User: The target is an OB domain-containing protein from Nocardiaceae, possibly just one domain of it: MADDSAPLPLRTQVRDVLDGQVDNGTHAVVIGAFVEVITAGHEQSGLWARGLFVDDTGAVKFWLFPRAFMRTDRKYLDGATQVVVNARVSVSESPALLVNHVSRSGLRDFLTESAP

The starting binder is an antibody Fv: VH: EVKLHQSGAELVNPGASVKISCKAPGYRLSIGYMEWVKQRPGHGLEWIGEIYIESGKTNYNEKFKDKATFTADTSSNTAYMQLSSLTSDDSAVYYCAKDDAIYWGQGTTVTVSS VL: DIELTQSPSSMYASLGERVTITCKASQDIFKEFNWFQQKPGKSPKTLIYHADNLADGVPSRFSGSGSGQDYSLIISSLEFEDMGIYYCLQAYAPPITFGGGTKLELK

Predicted starting complex, target first:
Amino acid sequence: MADDSAPLPLRTQVRDVLDGQVDNGTHAVVIGAFVEVITAGHEQSGLWARGLFVDDTGAVKFWLFPRAFMRTDRKYLDGATQVVVNARVSVSESPALLVNHVSRSGLRDFLTESAP
Amino acid sequence: EVKLHQSGAELVNPGASVKISCKAPGYRLSIGYMEWVKQRPGHGLEWIGEIYIESGKTNYNEKFKDKATFTADTSSNTAYMQLSSLTSDDSAVYYCAKDDAIYWGQGTTVTVSS
Amino acid sequence: DIELTQSPSSMYASLGERVTITCKASQDIFKEFNWFQQKPGKSPKTLIYHADNLADGVPSRFSGSGSGQDYSLIISSLEFEDMGIYYCLQAYAPPITFGGGTKLELK
């Protein structure tokens, strides 16, 4: 059975995360852009990034820990590129996206399904 | 619940290659990656690496970069791992896994005759 | 590579006991950390992900805690089906690494 026939995961808005509508540890698909990106870390133990992830509904903190950062095309972190993010929601002290994967793949499908 | 379905057990000769498949039916691979793990009695678990199915981008554990090759077929929603130049040390159970090793396949036993 | 030192390597416990298994990372891993169980001949079954989130279908007697370098798995009241081997893993930085395992046996 081809993957393209599987239903798209339910899209989450940044507002949903900020308002506590998404339980801690939930896997979420969010569409938006990375802004205020700070990169740090060490070459041997891995670089990481943090900052804000924004959509039309708000801005939420994000983390790209070394494993996820290594997988991420740096051009997607420039603030001007809209991307699809697969993330885990963390609400321990404050809401954040723990990003697993960043792509533009499937973006058109999500935007088409969300269009008025 | 995500279900990962792996190909069956393999009995192979030293020096040969084997190709293991892992399917994730009902899961949209275009937004995820597949991980591979080796388990041998007395040696614990070892992460072999990962592949992002859509792009084919890979990240290998340095220990396995000359042993394992990952590929994927997005049209069949299937990831593959090929193990080359097999020796008795390659006899193990191999798992595919997803979402930071939260979901696991049933395992594929590879036995290299010695 | 990030080392995970899991303790104890094996233990005996009685039904109804509270069991605690620990795992220490060689550096801060920011809760990118899971616990899983494996019974003989079976595939791994995730119990806890992201340090303290109970996986779907896992009994509420299991819980996880920790941050930074120090993580714990707790079974509040041991049941017979909890026998097996428990492992930790970190997913913070490549390569993903695993603890050495804890074999849990009935006393």

Where does it sit?

Advisor: Light-chain loops pack against target Phe65, Pro66 and Met70, and acidic antibody residues meet target Arg67, Arg71 and Arg88. The heavy chain also reaches target His101 and the N-terminal stretch. Numbering is sequential along each chain.

All structures and effects here are computed, not measured. Each mutant is built on and compared with the best design so far, the reference.

User: Would heavy Tyr27Arg be a step backward?

Advisor: No, the prediction is more like standing still. This CDR-H1 tyrosine only grazes target Asp3, Ala6 and Asn86, and arginine grazes just Asp3. Heavy Ile31 loses its packing on target Pro9, apparently at little cost.

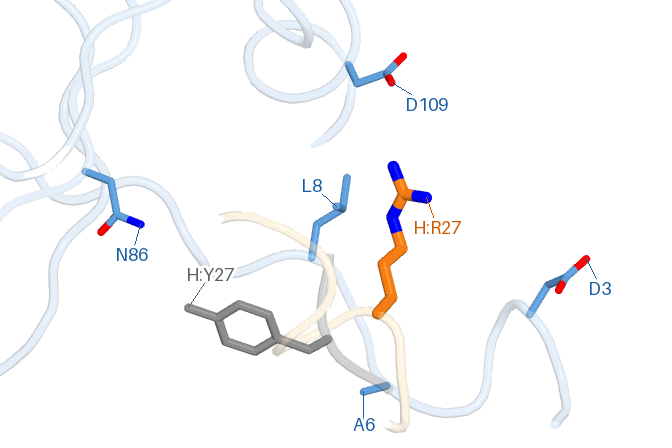
Heavy Tyr27Arg near target Asp3, Ala6 and Asn86, with the old side chain gray, the new one orange and target residues blue. Throughout, dashed lines are the polar contacts of just the one model drawn; only those that persist from model to model count as bonds in the text.

User: Does light Tyr92Leu bind less well than the reference?

Advisor: Yes, far less well, by prediction. The CDR-L3 tyrosine lies against target Phe65 and Pro66, and its backbone hydrogen-bonds to that of target Arg67. With leucine, no reliable binding arrangement emerges, suggesting that the broad ring helps seat the antibody.

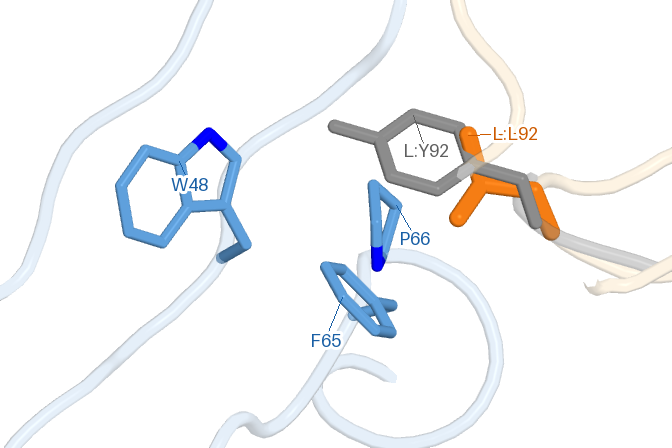
Light Tyr92Leu with target Trp48, Phe65 and Pro66.

User: How does heavy Arg28Ile compare in affinity?

Advisor: Its predicted affinity closely matches the reference. The CDR-H1 arginine rests on target Leu8, while isoleucine finds no lasting contact. The antibody shifts, and heavy Glu54 loses its hydrogen bond to target Ser105. Neither contact seems essential.

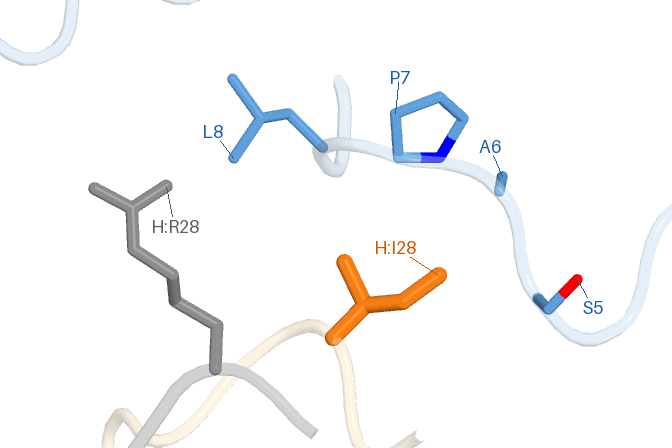
Heavy Arg28Ile near target Ala6, Pro7 and Leu8, with the old binder laid onto the new pose.

User: Is light Asn53Val expected to enhance or reduce affinity?

Advisor: It is expected to enhance it, and becomes the reference. Both side chains at this CDR-L2 position only brush target Asn24 and Gly25. Target Arg88 even loses a salt bridge with heavy Asp100 and packing with light His50, so the contacts do not explain the gain.

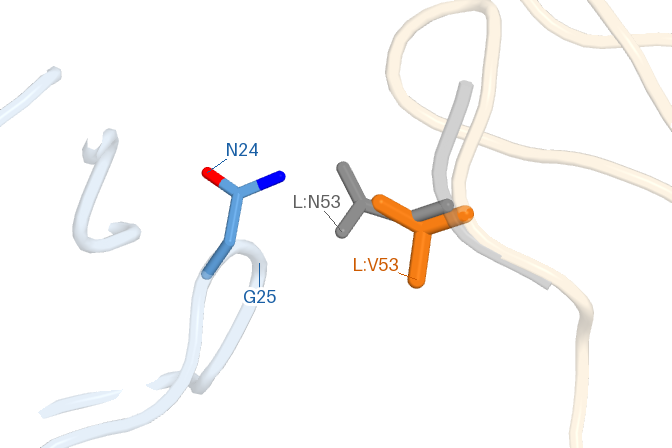
Light Asn53Val beside target Asn24 and Gly25.

User: Would light Glu32Asp be a setback?

Advisor: Yes, modelled binding worsens. Both acids at this CDR-L1 position pack on target Phe65. Heavy Tyr33 gains a hydrogen bond to target Arg71, while heavy Asp100 loses one to target Asn100. Aspartate may simply offer the phenyl ring less nonpolar surface.

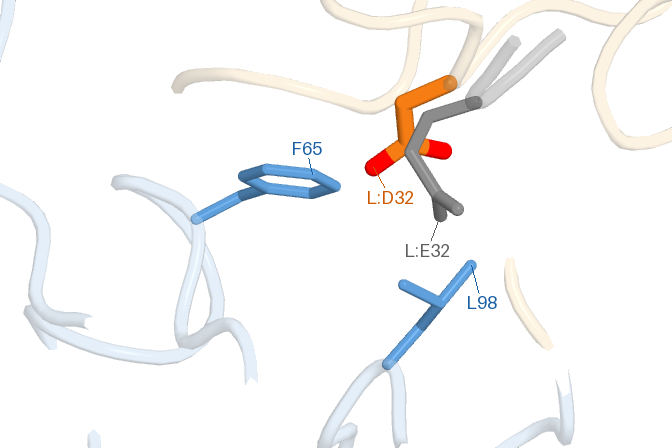
Light Glu32Asp with target Phe65 and Leu98.

User: Does light Ala91Pro bind less well?

Advisor: No, it is predicted to bind about as well. This CDR-L3 residue hydrogen-bonds to target Arg67 through its backbone, and proline preserves that bond, which probably explains the tolerance. Heavy Arg28 adds packing on target Ala6 without evident benefit.

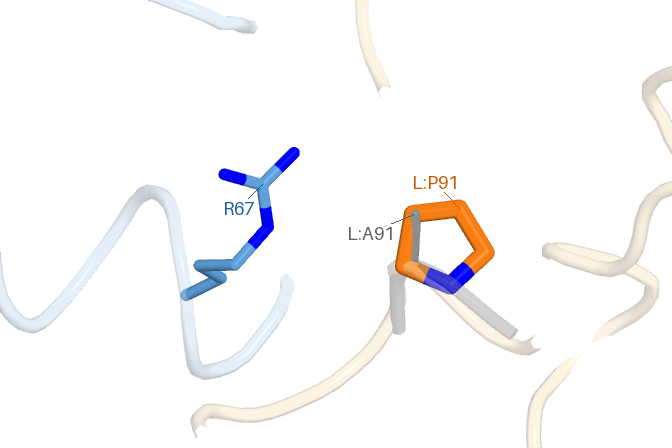
Light Ala91Pro beside target Arg67.

User: How does heavy Tyr52Phe/light Pro94Ser compare?

Advisor: It is computed to be level with the reference. In CDR-H2, phenylalanine packs on target His101 as tyrosine does. In CDR-L3, proline sits against target Pro66, Arg67 and Met70, whereas serine only skims the latter two. Light Ala93 also loses its packing on target Pro66, and heavy Lys57 its bond to the target Arg71 backbone. These losses seem tolerable, though one mutation could mask the other.

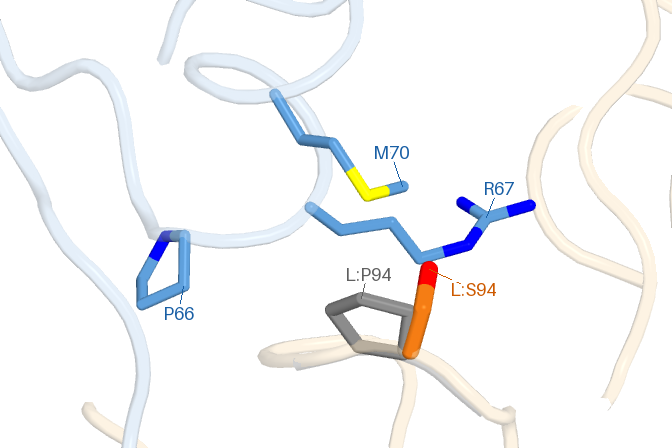
Light Pro94Ser with target Pro66, Arg67 and Met70.

User: Should light Pro94Lys enhance or reduce affinity?

Advisor: It is expected to reduce it. Lysine keeps only the proline's contact with target Met70. The heavy chain trades several polar contacts, gaining a salt bridge from its Arg28 to target Asp109 but losing the bond from its Lys57 to target Arg71. Since the serine mutant tolerates reduced packing, the likelier problem is a long, positive side chain near target Arg67.

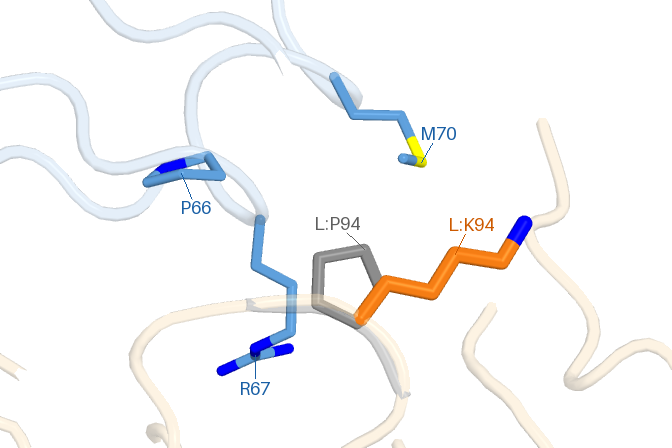
Light Pro94Lys with target Pro66, Arg67 and Met70.

User: Would light Glu32Met be a step backward?

Advisor: No, a predicted step forward, and the new reference. Methionine packs on target Phe65 as glutamate does, and light His50 regains target Arg88, although heavy Ile31 and Tyr33 lose contacts with target Pro9 and His101, respectively. A flexible, nonpolar side chain plausibly suits the aromatic ring better than an acid.

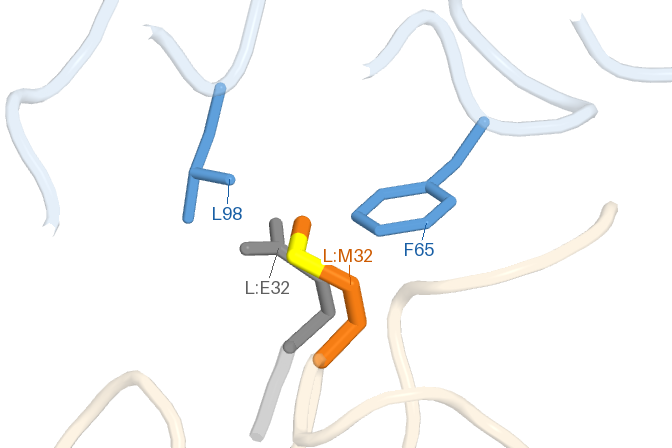
Light Glu32Met with target Phe65 and Leu98.

User: Does heavy Arg28Thr/Tyr33Trp bind less well?

Advisor: No, it is predicted to bind better and takes over as the reference. Threonine gives up the arginine's packing on target Ala6 and Leu8 and its salt bridge to target Asp109. Also in CDR-H1, tryptophan keeps the tyrosine's packing on target Arg71 and adds packing and a hydrogen bond with target His101. Heavy Lys57 gains a bond to the target Met70 backbone. The larger ring is a plausible cause, but neither mutation is tested alone.

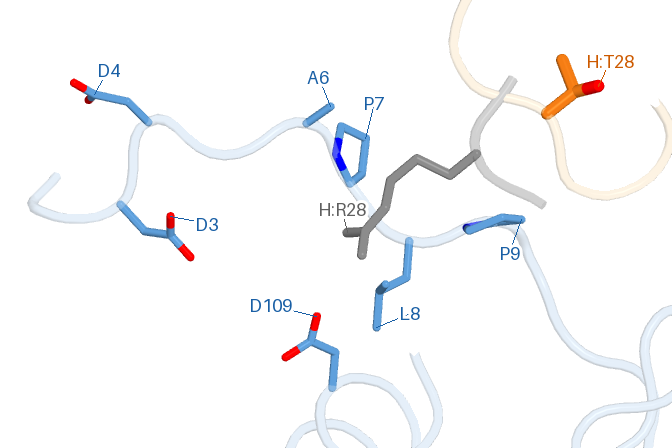
Heavy Arg28Thr near target Ala6, Leu8 and Asp109.

User: How does heavy Lys57Ser compare?

Advisor: It falls short of the reference in predicted affinity. The CDR-H2 lysine hydrogen-bonds to the backbone of target Met70 and Arg71, and serine is probably too short to reach. A new bond from heavy Asp100 to target Asn100 does not compensate.

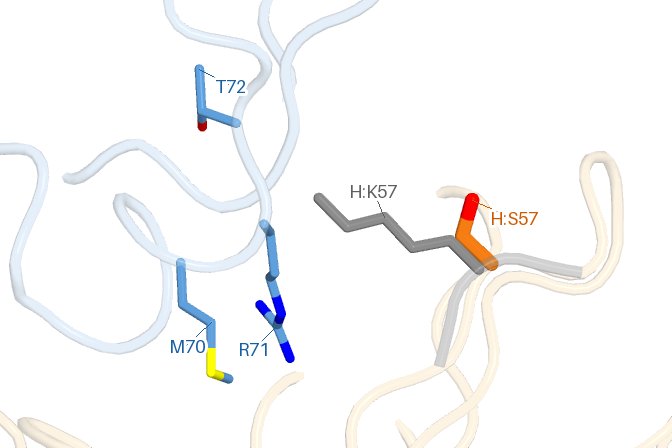
Heavy Lys57Ser with target Met70, Arg71 and Thr72.

User: Is heavy Tyr103Ile/light Tyr92Thr expected to enhance or reduce affinity?

Advisor: To reduce it, the prediction says. In CDR-H3, isoleucine loses the tyrosine's faint contact with target Arg88. Light Thr92 keeps the packing on target Phe65 and the backbone bond to target Arg67, but misses target Pro66. Bonds from heavy Lys57 to target Met70 and light Tyr49 to target Gly25 also disappear. The leucine mutant makes light 92 the suspect, though this pair cannot isolate it.

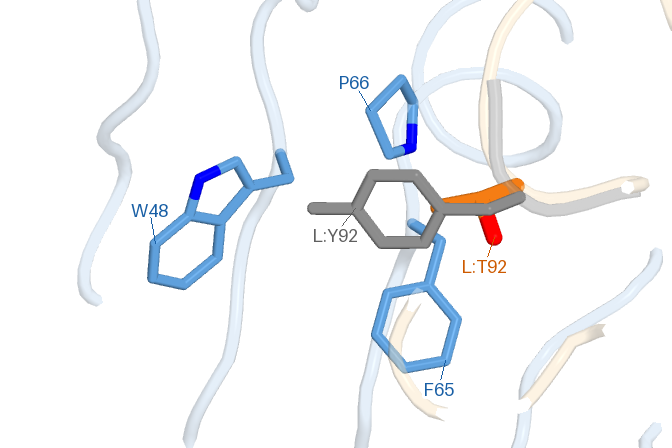
Light Tyr92Thr with target Trp48, Phe65 and Pro66.

User: Would light Met32Asp be a step backward?

Advisor: Yes, computed binding worsens. Methionine's packing on target Phe65 dwindles to a graze. Light Tyr49 loses hydrogen bonds to target Gly25 and Arg88, and heavy Lys57 one to target Met70, while heavy Asp99 gains packing on target His27. Again, a short acid seems a poor partner for the ring.

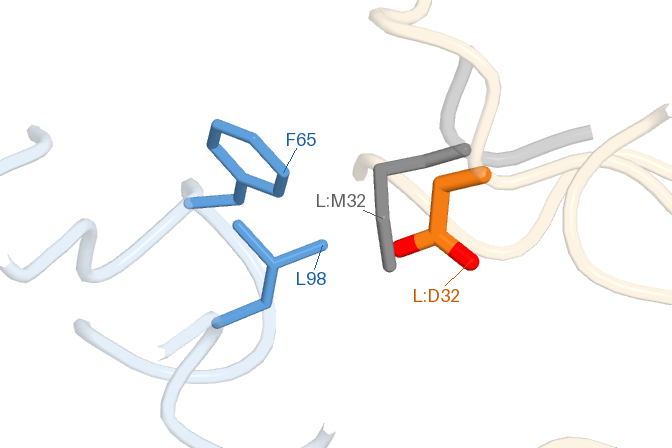
Light Met32Asp with target Phe65 and Leu98.

User: Does heavy Tyr103His/light Ala91Ile bind less well?

Advisor: No, about as well in the model. Histidine drops the tyrosine's marginal contact with target Arg88. Isoleucine makes a backbone hydrogen bond to target Arg67, which alanine only brushes in this reference, and heavy Asp100 gains a bond to target Asn100. Both positions look permissive, unless the effects cancel.

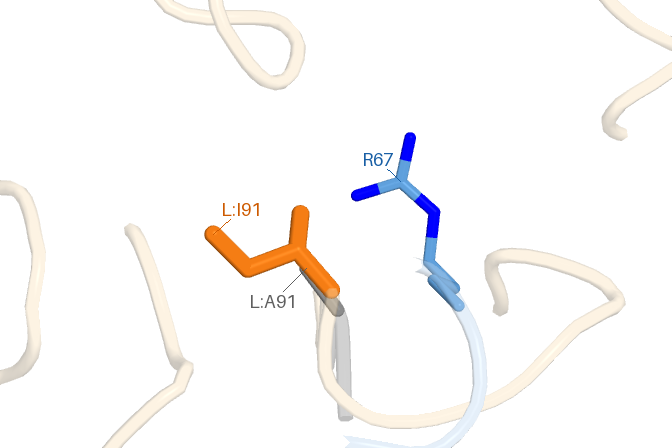
Light Ala91Ile beside target Arg67.

User: How does heavy Tyr27Arg/Glu35Leu compare?

Advisor: It is predicted to fall far short. Arginine packs on target Asp4, where tyrosine has no stable contact. Leucine removes the CDR-H1 glutamate's salt bridges to target Arg67 and Arg71, only skimming Arg67. Heavy Asp99 gains a backbone bond to target Arg67, but heavy Trp33 loses target His101 and heavy Asp100 its bridge to target Arg71. Tyr27Arg alone is neutral on the starting design, so the missing acid is the likelier cause.

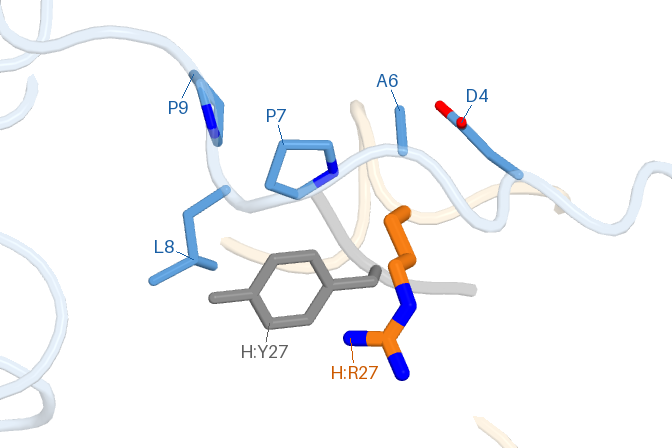
Heavy Tyr27Arg near target Asp4, Ala6 and Leu8.

User: Which design comes out best?

Advisor: The one carrying heavy Arg28Thr/Tyr33Trp and light Glu32Met/Asn53Val. It is predicted to bind far better than the start, with a confidently modelled interface: VH: EVKLHQSGAELVNPGASVKISCKAPGYTLSIGWMEWVKQRPGHGLEWIGEIYIESGKTNYNEKFKDKATFTADTSSNTAYMQLSSLTSDDSAVYYCAKDDAIYWGQGTTVTVSS VL: DIELTQSPSSMYASLGERVTITCKASQDIFKMFNWFQQKPGKSPKTLIYHADVLADGVPSRFSGSGSGQDYSLIISSLEFEDMGIYYCLQAYAPPITFGGGTKLELK

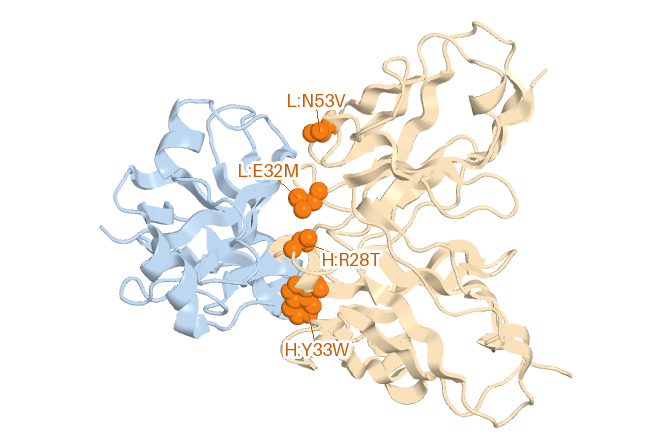
The whole final complex, with the target pale blue, the binder pale orange and side chains that differ from the start as orange spheres.

User: What does this target want from a binder?

Advisor: The predictions favor acids facing its arginines: heavy Glu35, Glu50 and Asp100 at target Arg67 and Arg71, and heavy Asp99 at target Arg88. Around target Phe65 and Pro66, they favor aromatic and nonpolar packing, especially from light Tyr92 and Met32. In the best design, heavy Trp33 spans target Arg71 and His101, and the long heavy Lys57 reaches the backbone of target Met70 and Arg71. Light Val53 is favored for unclear reasons, while heavy 27 and 28 and light 91 appear flexible.

They argue against aspartate at light 32, lysine at light 94 and a short side chain at heavy 57, and probably against losing the ring at light 92 or the acid at heavy 35.